User: Which surface does this minibinder cover on its target, an antibiotic biosynthesis monooxygenase family protein from Nocardiopsis?

Target: MLTLIITFTVTGDPDAFVEAQSAVIAHASGFPGFGGSQLHRSLTDPNTYVEVVEWADADAHRAAVADPDFRLRLGEMARHVTASSDRFEPIGAH

Starting binder: SREELYEELQELLDELAEAESVEEAEEIAEEMEELLEDNGIEVDIVVGRREKEGGSVPNLLLLIIVHSAPARRVQAMVNEWNRRQ

Backbone model:
């Protein structure tokens, strides 16, 4: 299980970002190994969002990112934000 | 060397700032990916357009996806480049 935690800083219209991010996740949900996503909005910084994304493994994530249609959706999202991420694995229960 | 990598990456970022089309920008991004991968940093770089109010010339933004061990300096260079656009 690969967990991605992505911090987004919105540089434009937050509603446009959320809509574009939703389209990315809708597209991602069609790939083998996609395990779901949850977008979070910061309660203290209105321009900060955090997304937690699950993939079965790193190969599944890499294969999805290599897809031209998925890259198109990522590019459309990128116009609204800057992003940084890190890679995690689950280590706890409930 | 690591310093040579950062110097070459900055040169490509400088070229990217002068790109006249999305196609040219994507070609430069591919060169950046190859440079980083040759140095053990596995990435995908996605080129996006940033809408500017009142501007007719599109600004570009980069989304970098790091697949290998963290590449903090590379991430910082891309973030700084994006901030200047």
């Amino acid at each position: 299980m690969l967990t991605l935690i992505i911090t987004f800083t919105v540089t434009g219209d937050p509603d446009a970002f959320v809509e574009a991010q939703s389209a990315v996740i809708a597209h991602a949900s069609g790939f083998p190994g996609f395990g779901g996503s949850q977008l979070h909005r910061s309660l203290t910084d209105p321009n900060t969002y955090v997304e937690v994304v699950e993939w079965a493994d790193a190969d599944a994530h890499r294969a999805a990112v290599a897809d031209p249609d998925f890259r198109l959706r990522l590019g459309e999202m990128a116009r609204h934000v800057t992003a940084s991420s890190d890679r995690f694995e689950p280590i706890g229960a409930h | 060397s690591r310093e040579e990598l950062y110097e070459e990456l900055q040169e490509l970022l400088d070229e990217l700032a002068e790109a006249e089309s999305v196609e040219e920008a994507e070609e430069i991004a591919e060169e950046m990916e190859e440079l980083l991968e040759d140095n053990g940093i596995e990435v995908d770089i996605v080129v996006g357009r940033r809408e500017k109010e009142g501007g007719s010339v599109p600004n570009l933004l980069l989304l970098i996806i790091v697949h290998s061990a963290p590449a903090r300096r590379v991430q910082a260079m891309v973030n700084e480049w994006n901030r200047r656009q």

Expert: The site spans helices, a strand and a neighboring loop, though the starting binder has no reliable placement. All structures and binding effects here are computed, not measured. Each candidate makes substitutions in the reference, the best binder so far.

User: What does histidine 67 to tyrosine do?

Expert: The ranking holds steady. This loop substitution leaves the placement uncertain and is dropped.

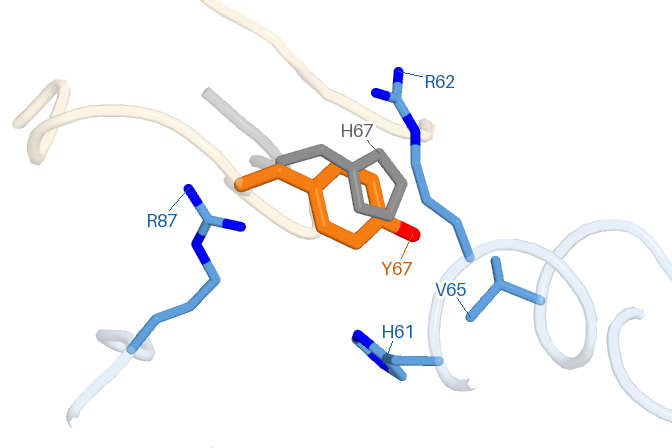
Histidine 67 (gray) to tyrosine (orange), with target Arg62, Val65 and Arg87 (blue). Throughout, dashed lines are the polar contacts of just the one model drawn; the text goes by what most predictions agree on, which may be fewer bonds.

User: And glutamate 33 to arginine, valine 46 to threonine and asparagine 82 to leucine?

Expert: The candidate ranks lower, with no dependable contacts to explain why.

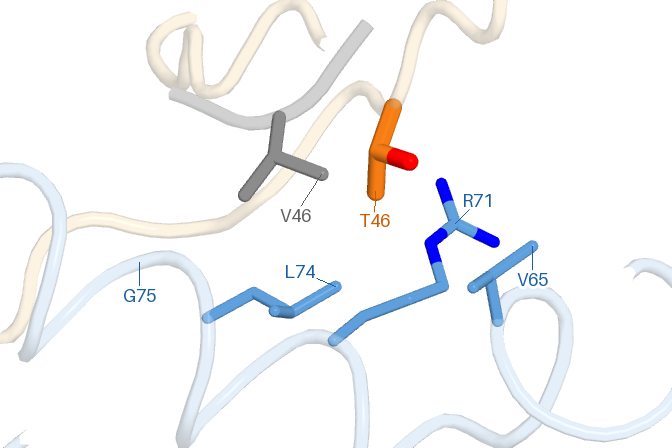
Valine 46 to threonine, near target Arg71 and Leu74.

User: Leucine 61 to tyrosine with glutamine 75 to serine?

Expert: It ranks about level, so the reference stays. Binder Tyr61 does lie against target Ala78 and Arg79, while binder Ser75 finds no lasting partner.

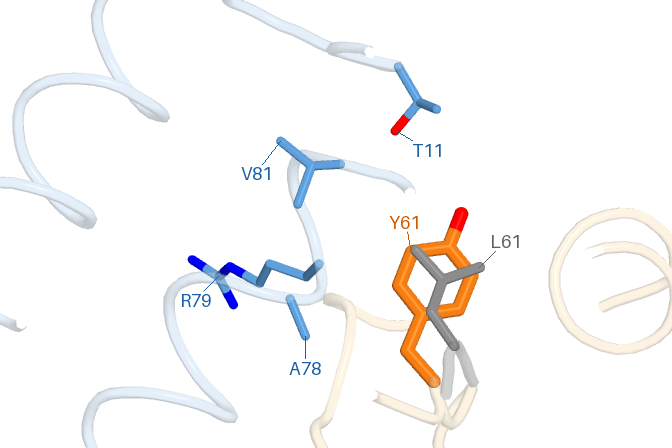
Leucine 61 to tyrosine, beside target Ala78 and Arg79.

User: What about leucine 61 to asparagine?

Expert: Computed binding goes up, making this the reference. On the binder's second strand, Asn61 touches target Ala78 and hydrogen-bonds to its backbone, which probably helps fix the binder in place.

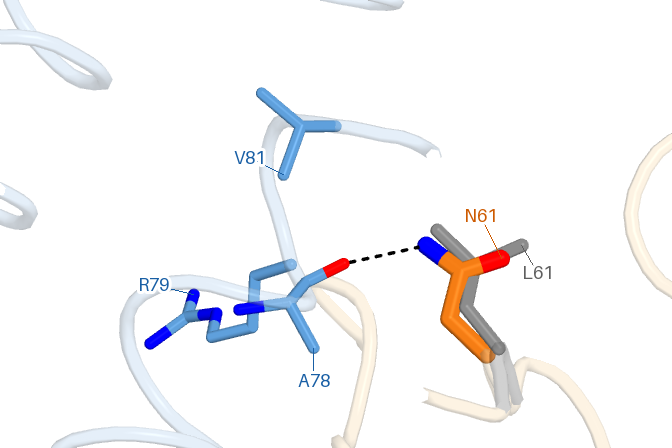
Leucine 61 to asparagine, with target Ala78, Arg79 and Val81.

User: Valine 46 to leucine and leucine 63 to glutamine?

Expert: Both original residues rest on target Leu74. The candidate ranks far lower and loses its defined placement. A polar amide may suit that hydrophobic patch poorly, though neither substitution is isolated.

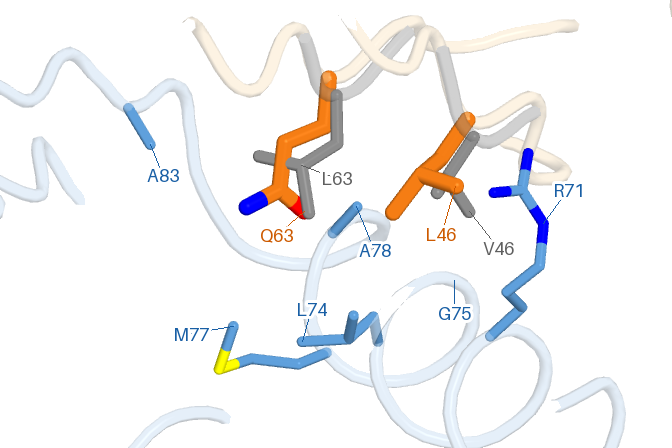
Valine 46 to leucine and leucine 63 to glutamine, around target Leu74.

User: Valine 46 to glutamine, glycine 48 to glutamine and histidine 67 to tryptophan?

Expert: The valine meets target Leu74, and the glycine grazes target Gly75 and Ala78. The histidine contacts target Arg62 and Val65, its backbone bonding to Arg87. Computed binding goes down sharply, with no trustworthy arrangement. Added polarity or crowding could be responsible.

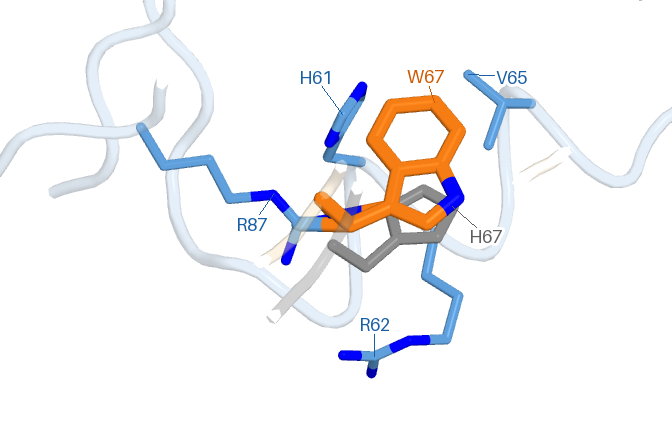
Histidine 67 to tryptophan, near target Arg62, Val65 and Arg87.

User: Isoleucine 65 to alanine with histidine 67 to asparagine?

Expert: Both old side chains cover target Val65. This ranks much lower, and the binder's position becomes uncertain, perhaps because the smaller replacements give up hydrophobic contact.

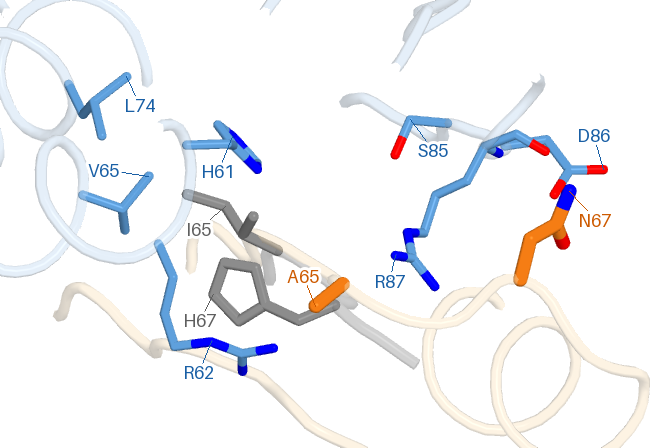
Isoleucine 65 to alanine and histidine 67 to asparagine, overlaid on the reference pose near target Val65.

User: Valine 46 to isoleucine and isoleucine 64 to leucine?

Expert: The valine touches target Leu74, while binder position 64 has no consistent partner. The pair ranks higher and is carried forward. Binder Ile46 now reaches target Arg71 too, so its extra carbon plausibly helps. Binder Leu64 still makes no steady contact but could act indirectly.

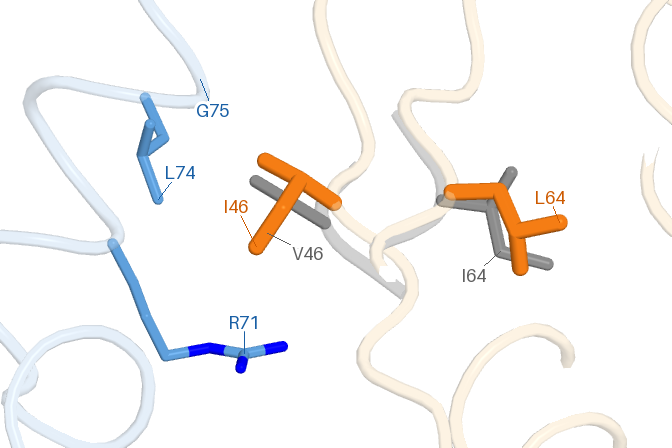
Valine 46 to isoleucine and isoleucine 64 to leucine, with target Arg71 and Leu74.

User: Arginine 49 to phenylalanine, isoleucine 65 to methionine and serine 68 to tyrosine?

Expert: Respectively, the originals brush target Arg79, contact Val65 and make a backbone hydrogen bond to Arg87. Computed binding goes down. Binder Phe49 gains a backbone bond to Arg79, and binder Met65 reaches target Leu74, which binder Leu63 leaves. Binder Tyr68 loses the Arg87 bond, possibly outweighing the gains.

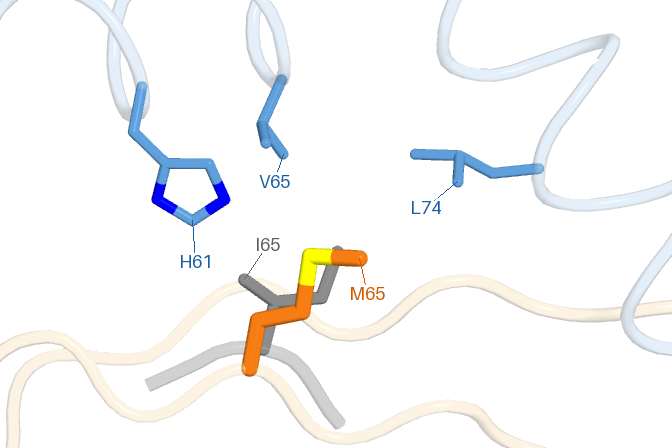
Isoleucine 65 to methionine, beside target Val65 and Leu74.

User: Isoleucine 46 to valine, arginine 49 to tyrosine and asparagine 82 to valine?

Expert: The isoleucine spans target Arg71 and Leu74, the arginine skims Arg79, and the asparagine meets Thr82. The ranking hardly moves, and the reference stands. Binder Val46 loses Arg71 while the backbone of binder Tyr49 bonds to Arg79, perhaps an even trade.

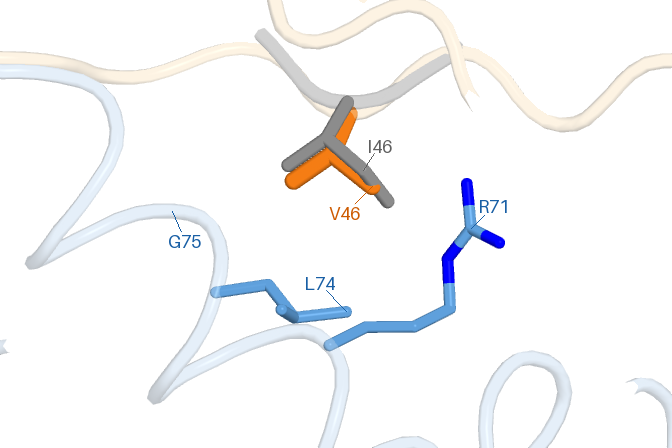
Isoleucine 46 to valine, near target Arg71 and Leu74.

User: Aspartate 44 to isoleucine, arginine 49 to glutamate and glutamine 75 to tyrosine?

Expert: The aspartate forms a salt bridge with target Arg71, the arginine grazes Arg79, and the glutamine bonds to Ala83's backbone. This ranks far lower, without a reliable placement. Removing those two polar links is a likely cause.

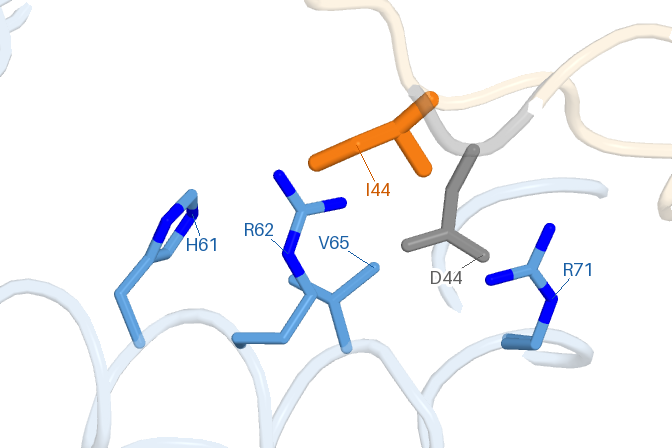
Aspartate 44 to isoleucine, with target Val65 and Arg71.

User: Lysine 52 to arginine?

Expert: This loop lysine has no stable target contact. Computed binding is essentially unchanged, so the substitution is dropped. Arginine keeps the charge and likewise finds no partner.

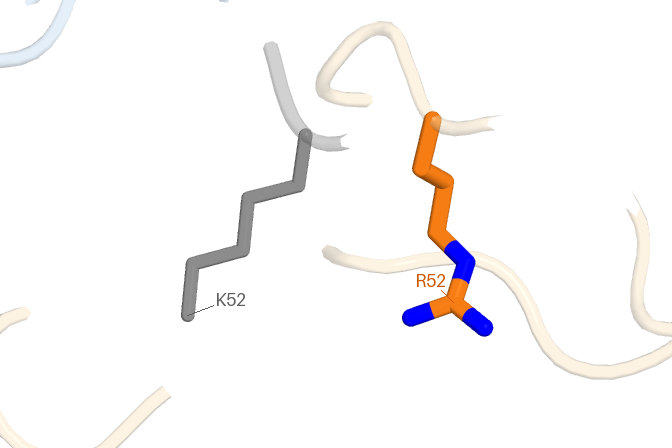
Lysine 52 to arginine, with no target residue close enough to draw.

User: Arginine 49 to leucine, arginine 50 to leucine and valine 66 to threonine?

Expert: The arginines lightly touch target Arg79, and the valine brushes Arg87. Computed binding goes down steeply, and the placement becomes unclear. Such faint contacts do not explain the loss.

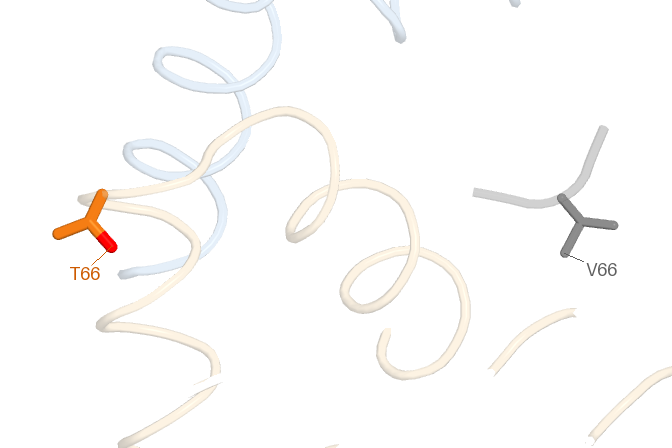
Valine 66 to threonine, overlaid on the reference pose, with no target residue in drawing range.

User: Aspartate 44 to phenylalanine, glycine 48 to valine and leucine 63 to methionine?

Expert: The aspartate pairs with target Arg71, the glycine skims Gly75, Ala78 and Arg79, and the leucine rests on Leu74. The candidate ranks lower. The replacements find contacts, including target Arg62 and Ala78, but the binder shifts, losing the salt bridge and its hydrogen bonds from Asn61 to target Ala78 and Ser68 to target Arg87. Extra bulk may push it out of alignment.

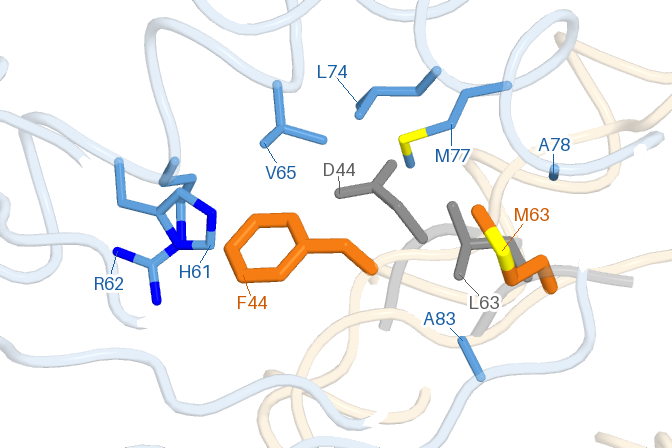
Aspartate 44 to phenylalanine and leucine 63 to methionine, with target Arg62, Val65 and Ala78.

User: Valine 66 to proline, histidine 67 to leucine and alanine 71 to threonine?

Expert: The valine grazes target Arg87, the histidine engages Arg62, Val65 and Arg87, and the alanine has no steady partner. This ranks far higher and becomes the reference. Binder Pro66 settles against Arg87, and the backbone of binder Leu67 bonds to Arg62 and Arg87. Binder Asn61 adds a hydrogen bond to target Thr11, although some contacts with target Arg71 and Leu74 disappear. Proline may stiffen the backbone favorably, but no substitution can be credited alone.

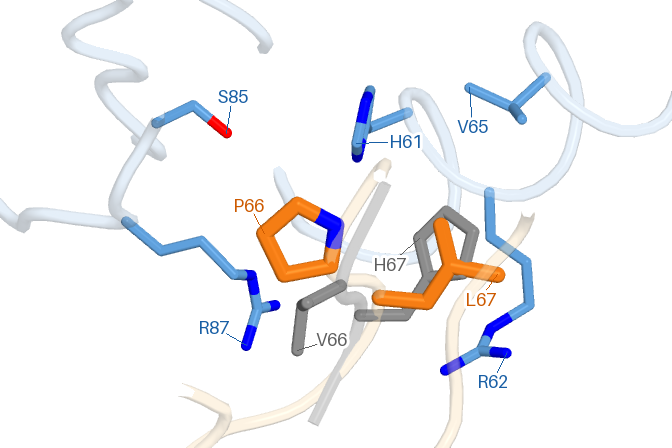
Valine 66 to proline and histidine 67 to leucine, near target Arg62 and Arg87.

User: Isoleucine 45 to tryptophan and glycine 48 to aspartate?

Expert: The isoleucine just reaches target Arg71, and the glycine skims Gly75, Ala78 and Arg79. Computed binding goes down a long way, despite a backbone bond from binder Trp45 to Arg71 and a salt bridge from binder Asp48 to Arg79. Binder Arg49 loses its backbone bond to Arg79, and binder Asn61 leaves target Val81 and Thr82, suggesting a disturbed fit.

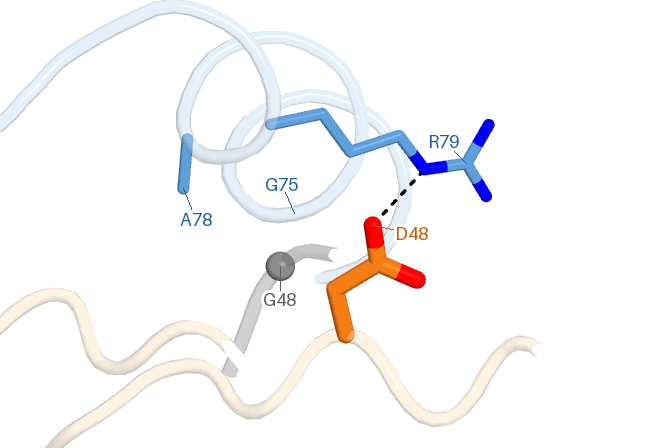
Glycine 48 to aspartate, beside target Gly75, Ala78 and Arg79.

User: Isoleucine 45 to valine, leucine 67 to isoleucine and glutamine 75 to phenylalanine?

Expert: The isoleucine brushes target Arg71, the leucine's backbone holds Arg62 and Arg87, and the glutamine bonds to the backbones of Ala83 and Ser85. The candidate ranks much lower, with no settled arrangement. Phenylalanine cannot replace glutamine's hydrogen bonds, which may contribute.

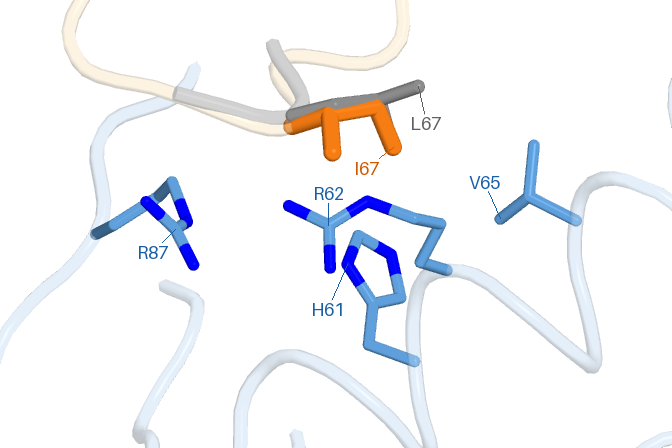
Leucine 67 to isoleucine, with target Arg62, Val65 and Arg87.

User: Aspartate 44 to serine and alanine 69 to proline?

Expert: The aspartate touches target Val65 and pairs with Arg71, while the alanine grazes Arg87. Computed binding goes up, and both substitutions are kept. Binder Ser44 hydrogen-bonds to Arg71, which regains a salt bridge with binder Glu33 and contact with binder Ile46. Binder Pro69 still only grazes Arg87. Serine may leave Arg71 more room, and proline may steady the loop.

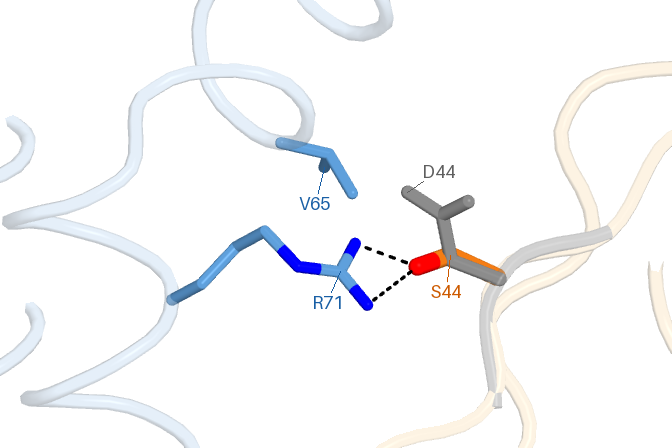
Aspartate 44 to serine, near target Val65 and Arg71.

User: Leucine 16 to isoleucine and alanine 76 to glutamate?

Expert: Neither helix residue consistently meets the target. The candidate ranks about the same and is not kept. Their replacements make no steady contact either, which probably explains the tie.

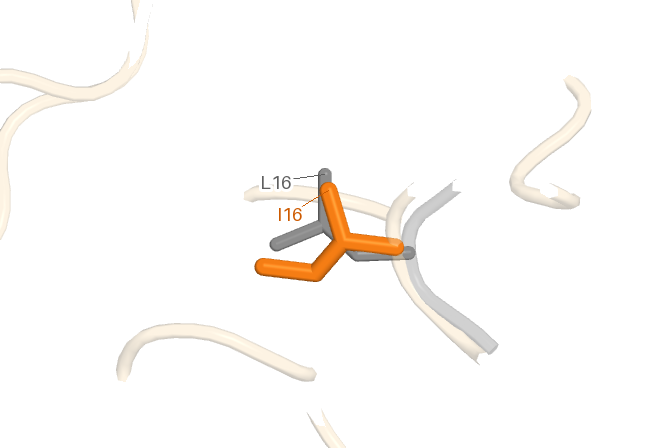
Leucine 16 to isoleucine, with no target residue near enough to show.

User: Which design ranks highest overall?

Expert: It carries Ser44, Ile46, Asn61, Leu64, Pro66, Leu67, Pro69 and Thr71, ranks far higher than the start, and has a confidently predicted interface.

Final binder: SREELYEELQELLDELAEAESVEEAEEIAEEMEELLEDNGIEVSIIVGRREKEGGSVPNLNLLLIPLSPPTRRVQAMVNEWNRRQ

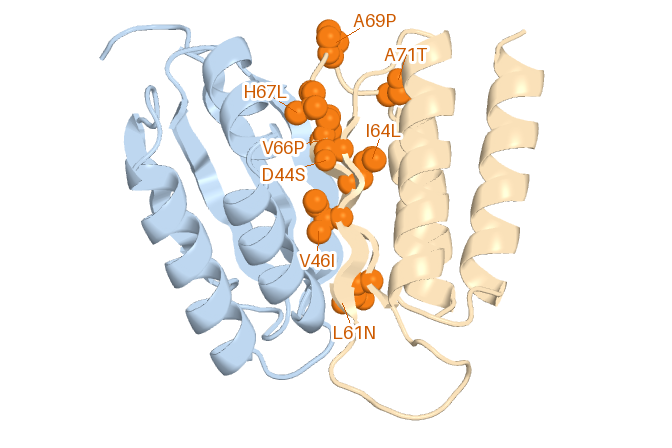
The final complex, with the target pale blue, the binder pale orange and substituted side chains as orange spheres.

User: What does this target want from a binder?

Expert: The predictions favor aliphatic side chains on the binder's strands: Ile46 against target Arg71 and Leu74, Leu63 against target Ala78 and Ala83, and Ile65 against target Val65. They also favor amides that reach the target's backbone, from binder Asn61 to Ala78 and Val81, and from binder Gln75 to Ala83.

Target arginines take acidic or polar partners: binder Glu33 and Ser44 for Arg71, and binder Glu42 for Arg62. The backbone of binder Leu67, in a proline-rich stretch, holds target Arg62 and Arg87.

Lower-ranking candidates suggest avoiding polar residues at binder positions 46 and 63, anything larger than glycine at 48, bulky hydrophobic residues at 44 and aromatics at 75. Those substitutions all come in combinations, so each warning remains an inference.